The target is the Smr domain-containing protein from Acidithiobacillus.

Target sequence: MESGDEWLYLRSGLSPALLRDLRRGRFRIQERLDLHGCTVEDARTELATFLREARQWRWTCICVIHGKGLGSPGRVPVLKRLVGGWLMRHQEVLAFAQARPEEGGSGALRVLLGWPRRR
Starting binder sequence: MRLFESFEEFLEYLGENAPELLEEYSEEDLRLLFAFLNYNPNPDGPPLTAESLQAHMEYTLEYGDPEDYAEFAEE

The predicted pose of the binder on its target:
């Protein structure tokens, strides 16, 4: 269940200032993944692939476009709800917040990533 | 585009806006933060307050990798 139109996530132990700065655009979006119109299964596969690319390139901030939910019965944005849940299961995902209006607004998430140091 | 053109400029900014970071963290840590802030800059983003800088410092100490930011550490 979503509370209002805002889907926010911050990993335990991180400063709320990071989430605030992410939401307000401090971090430049380095790449975008567009999942609008995808089936649930295709969206899951595409997101997993994209996060593997993000690890390879060590991106810090990405945008995931899931769409505003004009589709199925129930008409609640199925991908909007599912993408957030999928992201929360990835250890590298530290935070996410609704994108800026020019970035997709309620149809997209800004995601902050953290990668282990090379050792 | 860089948020801070040199490390000295960054230290001056800290002295005016978040002097506690100068006292709390080593030069090595502060150079990593400087490089990180220049790596993923948004000059139109929200101000870097003491709270924001502290949070970014903590992020870089956990997740920052000097190899990722080396070309942005230029003075």
């Amino acid at each position: 269940m979503e509370s209002g139109d805002e889907w926010l996530y911050l990993r335990s132990g991180l400063s709320p200032a990071l989430l605030r700065d992410l939401r307000r655009g401090r971090f430049r979006i380095q790449e975008r993944l567009d999942l609008h119109g995808c089936t649930v299964e295709d969206a899951r596969t595409e997101l997993a692939t994209f996060l593997r690319e993000a690890r390879q390139w060590r991106w810090t901030c990405i945008c995931v476009i899931h769409g505003k939910g004009l589709g199925s019965p129930g008409r609640v944005p199925v991908l909007k709800r599912l993408v957030g849940g999928w992201l929360m299961r990835h250890q590298e995902v530290l935070a996410f917040a609704q994108a800026r209006p020019e970035e997709g607004g309620s149809g997209a998430l800004r995601v902050l990533l953290g990668w282990p140091r090379r050792r | 585009m860089r948020l801070f053109e040199s490390f000295e400029e960054f230290l001056e900014y800290l002295g005016e806006n978040a002097p506690e970071l100068l006292e709390e963290y080593s030069e090595e840590d502060l150079r990593l933060l400087f490089a990180f802030l220049n790596y993923n800059p948004n000059p139109d983003g929200p101000p870097l307050t003491a709270e924001s800088l502290q949070a970014h410092m903590e992020y870089t100490l956990e997740y920052g990798d000097p190899e990722d930011y080396a070309e942005f550490a230029e003075e």

Every structure here is a computed model, and every effect on binding is likewise calculated at the interface, not measured in an experiment.

## Y to F at position 39

Problem: Y39 sits on the binder's third helix, where its side chain hydrogen-bonds to the target's Q30 and to the backbone of the target's R58. What happens when F, which has the same ring but no hydroxyl, takes its place?

Solution: The modelled interaction holds level, so Y39 stays. F39 packs on the target's R28 and Q30, and its backbone hydrogen-bonds to R28. Ring packing probably makes up for the lost side-chain hydrogen bonds.

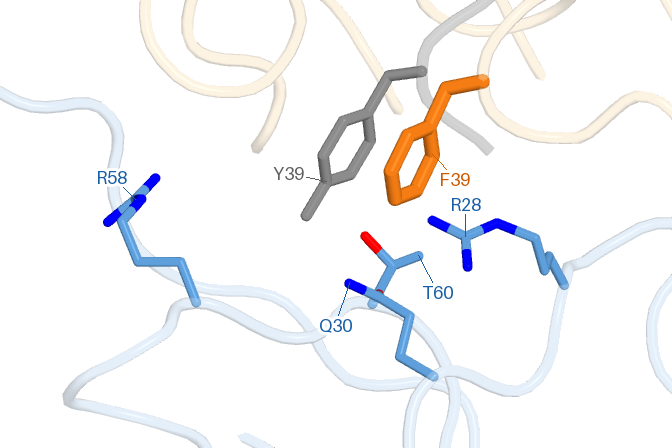
Close-up of Y to F at position 39, with the old side chain in gray, the new one in orange and the target's R28, Q30, R58 and T60 in blue. Dashes in these pictures mark polar contacts in a single prediction; the description keeps to bonds found in a majority of the models.

## N to T at position 40, H to Y at position 56

Problem: N40, on helix 3, packs on the target's F27 and R28 and hydrogen-bonds to the R28 backbone and to T60. H56, on helix 4, hydrogen-bonds to the target's D21 and packs on F27. How does the double mutant fare?

Solution: The modelled interaction gets stronger, and both replacements enter the working design. T40 has only slight contact with the target's R26 and F27. Y56 keeps the D21 hydrogen bond and packs on L18, D21, R26 and F27. The larger aromatic ring may account for the gain, but this mutant alone cannot separate the two changes.

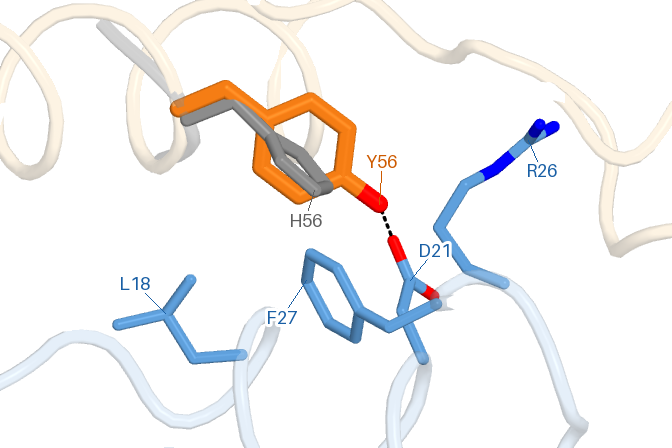
Close-up of H to Y at position 56, with the target's L18, D21, R26 and F27.

## T to N at position 40

Problem: T40 now makes only slight contact with the target's R26 and F27. Does restoring N, while Y56 stays, change anything?

Solution: There is no real change in the modelled interaction, and T40 remains. N40 regains packing on the target's R28 and a side-chain hydrogen bond to its backbone. Those contacts bring no predicted benefit, which suggests that Y56 matters more than T40 to the previous gain.

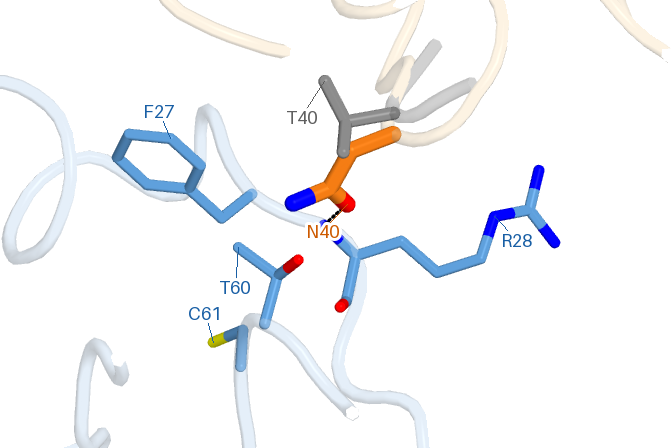
Close-up of T to N at position 40, with the target's F27, R28, T60 and C61.

## N to K at position 42, T to V at position 60

Problem: N42, in the loop after helix 3, hydrogen-bonds through its side chain to the backbone of the target's G25. The binder's T60, on helix 4, lightly touches the target's R117. What do a charged K and a greasy V do here?

Solution: The modelled interaction is essentially unchanged, and neither replacement is kept. K42 packs on the target's R28 but loses the G25 hydrogen bond, while V60 has no lasting contact. A positive side chain beside the target's arginines has no obvious charge partner, which may be why the new packing adds nothing.

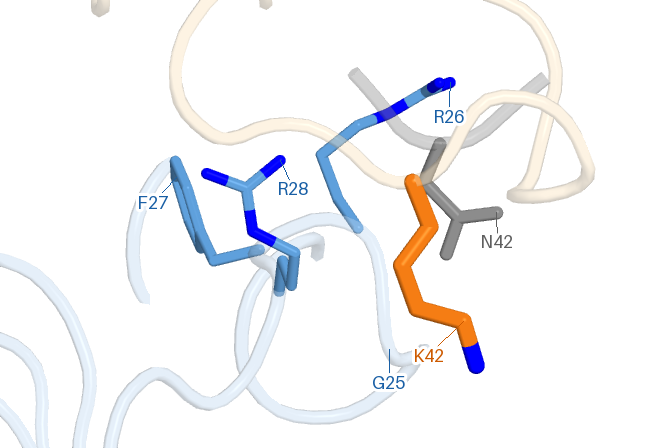
Close-up of N to K at position 42, with the target's G25, R26, F27 and R28.

## F to H at position 36

Problem: F36, on helix 3, packs on the target's F27, ring against ring. Can the smaller, more polar H replace it?

Solution: The modelled interaction gets weaker, so F36 stays. H36 only grazes the target's T60. Y56 also loses its packing on L18 and D21 and its hydrogen bond to D21, and that wider loss probably contributes to the decline.

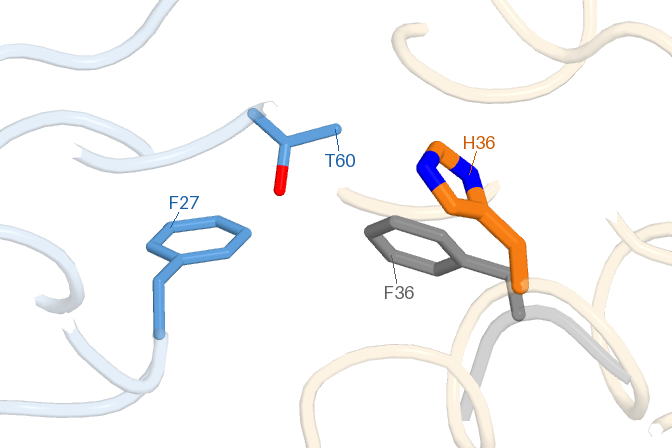
Close-up of F to H at position 36, with the target's F27 and T60.

## T to N at position 40, P to A at position 41

Problem: T40 still touches the target's R26 and F27 only lightly, and P41, at the start of the loop, has no lasting contact. What does changing both do?

Solution: A stronger modelled interaction results, and the working design takes on N40 and A41. N40 packs on the target's F27 and hydrogen-bonds to the R28 backbone, while A41 still touches nothing. Since N40 alone made no difference earlier, A41 or the pairing may matter, but the contacts do not show how.

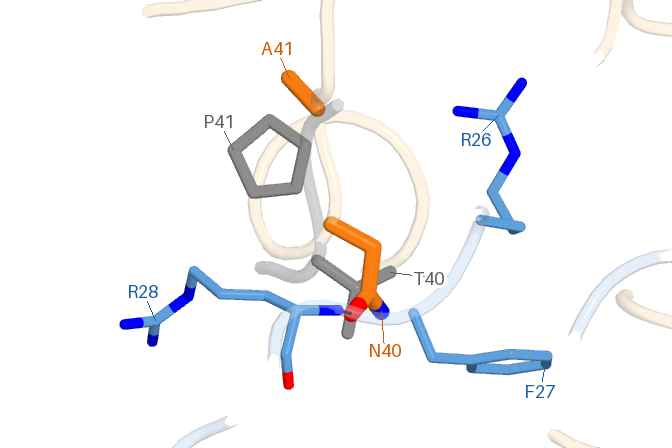
Close-up of T to N at position 40 and P to A at position 41, with the target's R26, F27 and R28.

## Y to F at position 59, G to D at position 64

Problem: Y59, on helix 4, packs on the target's L94 and L112 and hydrogen-bonds to the L113 backbone. G64, just past that helix, offers its backbone to the target's R117. Can the hydroxyl go and an acidic side chain arrive?

Solution: The modelled interaction weakens, and the working design keeps Y59 and G64. F59 retains the leucine packing but not the hydrogen bond, and D64 retains the backbone bond to R117. The missing hydroxyl may be part of the cause, though the two replacements are not separated here.

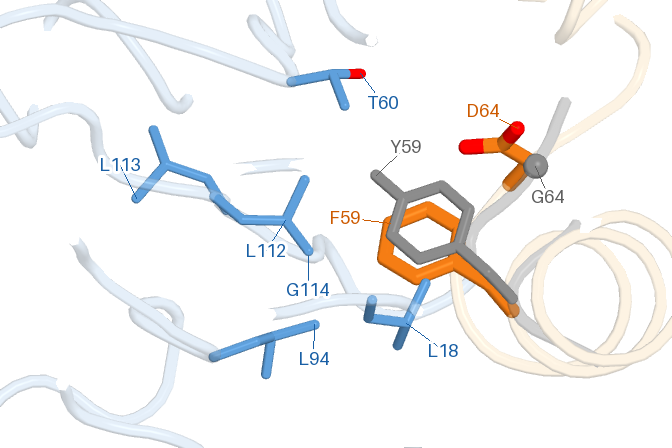
Close-up of Y to F at position 59 and G to D at position 64, with the target's L18, T60, L94, L112, L113 and G114.

## Y to R at position 56

Problem: Y56 packs on the target's L18, D21, R26 and F27 and hydrogen-bonds to D21. Is a long, positive side chain a fair exchange for the ring?

Solution: Computed binding comes out about even, so Y56 stays for now. R56 forms a salt bridge with the target's D21, hydrogen-bonds to the R26 backbone and packs on F27. Charge pairing with D21 plausibly offsets the lost aromatic packing.

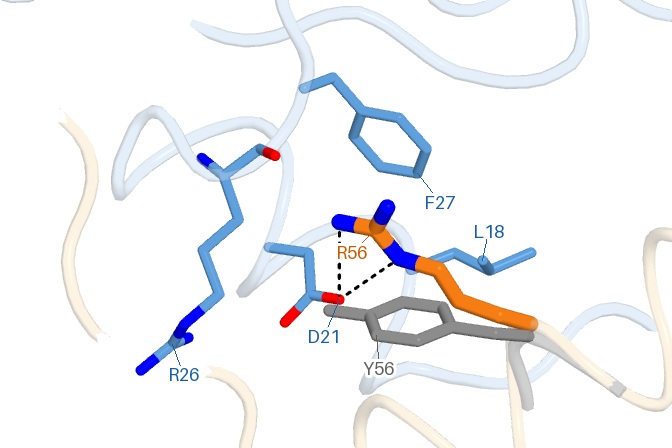
Close-up of Y to R at position 56, with the target's L18, D21, R26 and F27.

## Y to R at position 56, L to E at position 61

Problem: The same R is tried again, now with a second replacement. L61, on helix 4, meets the target's R117 through a backbone hydrogen bond. What does an acidic E add?

Solution: The modelled interaction gets stronger, and R56 and E61 both join the working design. R56 again pairs with the target's D21 and packs on F27, and E61 keeps the backbone bond to R117. Because R56 alone was neutral, E61 or the combination seems to matter. A negative charge near R117 is a reasonable explanation, although no salt bridge appears.

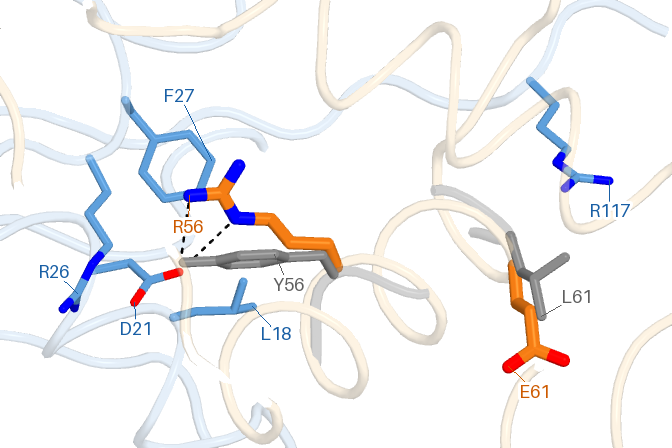
Close-up of Y to R at position 56 and L to E at position 61, with the target's L18, D21, R26, F27 and R117.

## F to S at position 36, Y to M at position 39

Problem: F36 packs on the target's F27. Y39 packs on Q30 and hydrogen-bonds to it, while its backbone bonds to R28. What if both rings leave helix 3?

Solution: The modelled interaction becomes much weaker, and neither replacement is kept. S36 has no lasting contact, M39 packs only on the target's T60, and R56 loses its salt bridge with D21. Losing two aromatic side chains at once probably leaves this helix poorly anchored, but the shares cannot be divided.

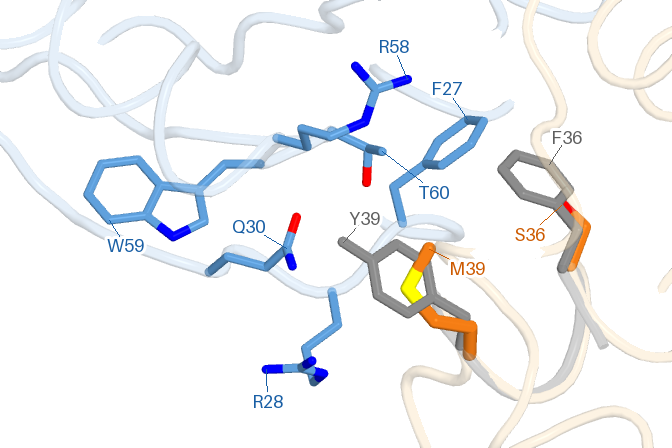
Close-up of F to S at position 36 and Y to M at position 39, with the target's F27, R28, Q30, R58, W59 and T60.

## N to Y at position 40

Problem: N40 packs on the target's F27 and shares a backbone-to-backbone hydrogen bond with R28. Is there room for a large aromatic side chain?

Solution: The predicted interaction suffers a large loss, so N40 stays. Y40 keeps the backbone bond, packs on the target's Q30 and T60 and hydrogen-bonds to T60, but gives up F27. Its size is the likely problem, since the smaller N and T are both tolerated here.

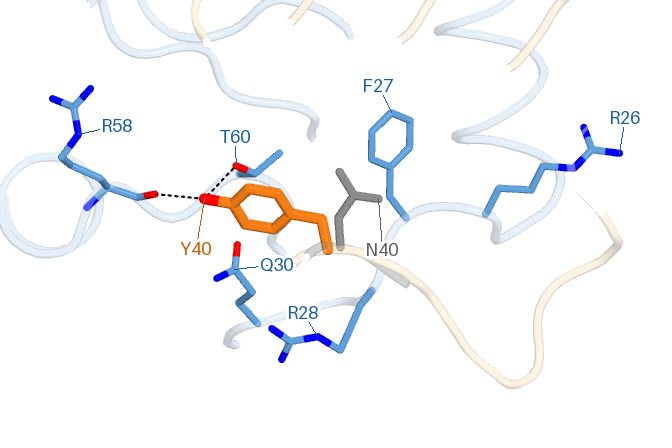
Close-up of N to Y at position 40, with the target's R26, F27, R28, Q30, R58 and T60.

## F to H at position 36, in the current design

Problem: This replacement returns in a changed setting, with N40, A41, R56 and E61 in place. F36 still packs on the target's F27. Does H fare as it did before?

Solution: This time the modelled interaction gets stronger, and H36 enters the working design. H36 touches F27 only lightly, while N40 adds packing on the target's T60. Here R56 keeps its salt bridge with D21, whereas Y56 lost its hold in the earlier attempt. That may explain the reversal, but the direct contacts of H36 do not.

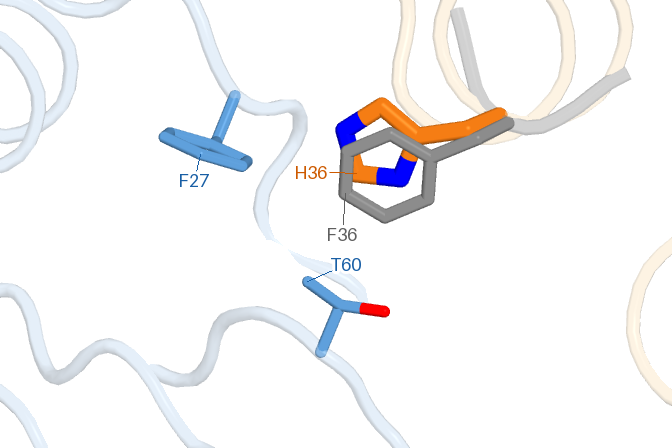
Close-up of F to H at position 36, with the target's F27 and T60.

## N to D at position 40, D to E at position 65

Problem: N40 packs on the target's F27 and T60 and hydrogen-bonds to T60 and the R28 backbone. D65, in the loop after helix 4, forms salt bridges with the target's R58 and R118. What do an added charge and a longer acid do?

Solution: The modelled interaction gets far weaker, and both originals stay. D40 loses F27, E65 keeps only a backbone hydrogen bond to R58, and R56 loses D21. The lost charge pairs probably hurt, but the mutant does not show which replacement does more harm.

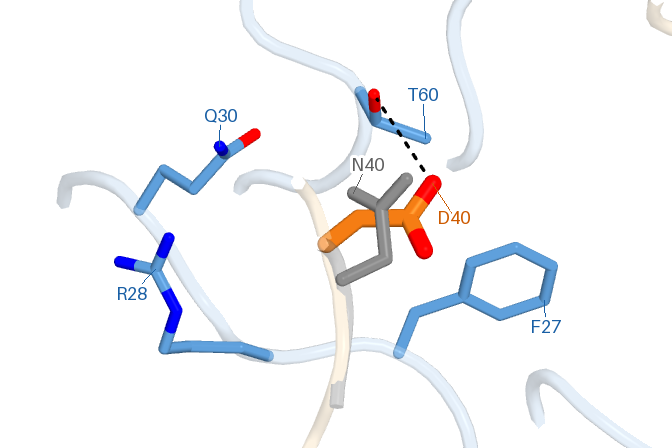
Close-up of N to D at position 40, with the target's F27, R28, Q30 and T60.

## E to D at position 61, D to N at position 65

Problem: E61 lightly touches the target's R117, and D65 bridges to R58 and R118. Can the first acid be shortened and the second made neutral?

Solution: The modelled interaction weakens, and E61 and D65 remain. D61 touches R117 as lightly as before. N65 hydrogen-bonds to the W115 backbone and packs on R117, but it has no charge to pair with the arginines, which is the likelier source of the loss.

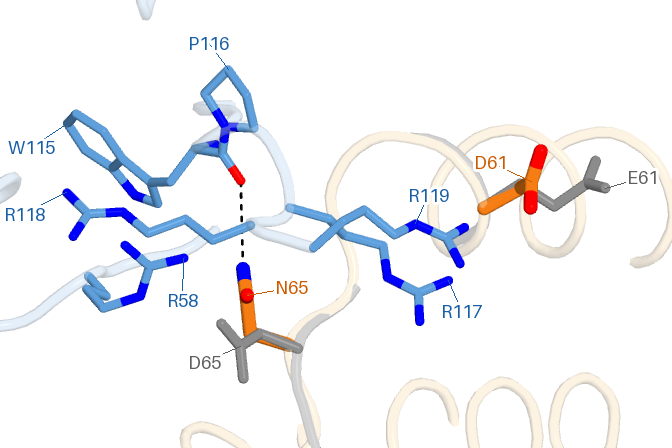
Close-up of E to D at position 61 and D to N at position 65, with the target's R58, W115, P116, R117, R118 and R119.

## L to E at position 48, Y to W at position 63

Problem: L48, in the loop before helix 4, brushes the target's D21 and R26. Y63, near the end of that helix, packs on L94, G114 and W115. How does the mutant cope with an acid and a bulkier ring?

Solution: The modelled interaction gets much weaker, and the working design is unchanged. The model cannot place this mutant reliably on the target, so its new contacts cannot be read. The bulk of W63 or the charge of E48 could be responsible.

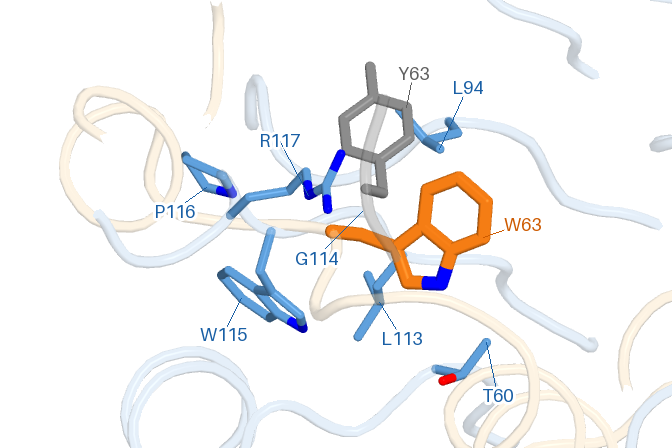
Close-up of Y to W at position 63, with the mutant laid onto the earlier design's pose and the target's T60, L94, L113, G114, W115, P116 and R117.

## G to D at position 64

Problem: G64 reaches the target's R117 through its backbone. D was tried here before, alongside F59. What does it do alone?

Solution: The modelled interaction becomes far weaker, and G64 stays. D64 keeps the backbone bond to R117, but Y39 loses its hydrogen bond to Q30 and N40 loses its packing on F27. The direct contact does not explain so large a drop; glycine's lack of a side chain may itself be important.

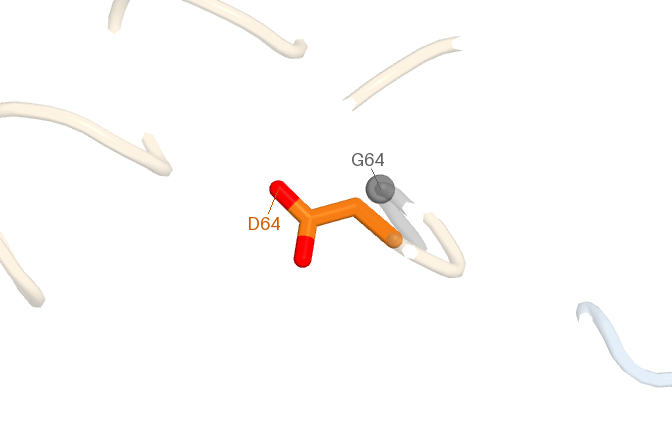
Close-up of G to D at position 64, where no target residue is close enough to be drawn.

## The final design

The best design overall is the one carrying H36, A41, R56 and E61, with N40 as in the start. Its modelled interaction is far stronger than the starting binder's.

Final binder sequence: MRLFESFEEFLEYLGENAPELLEEYSEEDLRLLFAHLNYNANPDGPPLTAESLQARMEYTEEYGDPEDYAEFAEE

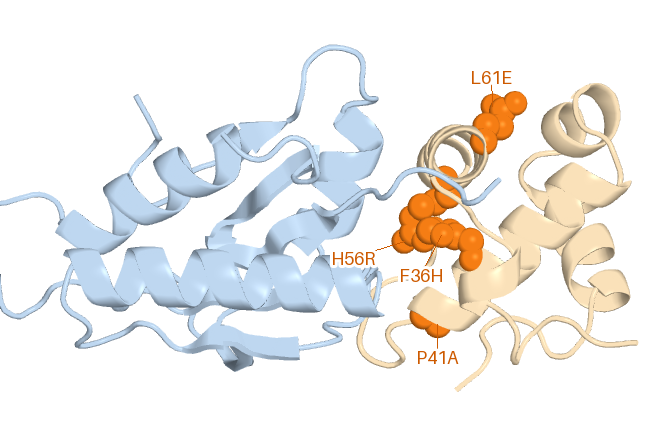
The whole final complex, with the target in pale blue, the binder in pale orange and the side chains that differ from the start as orange spheres.

## What this target wants from a binder

The predictions favor a binder that answers the target's many arginines with acids and its leucines with aromatic rings. D65 suits the patch around R58 and R118; both mutants that alter it weaken, though each carries a second change. E61 near R117 looks helpful, but only in combination.

At position 56, a side chain that holds D21 is favored: Y and R serve about equally when swapped alone. Position 40 accepts a small N or T, while a bulky Y is strongly disfavored. Position 36 depends on its surroundings, since H hurts in one design and helps in another. Y39 can lose its hydroxyl without predicted cost, but losing its ring is risky.

Y59 and Y63 cover the leucine side of the site, and the predictions give no reason to change them, though neither is tested alone. G64 is best left as glycine.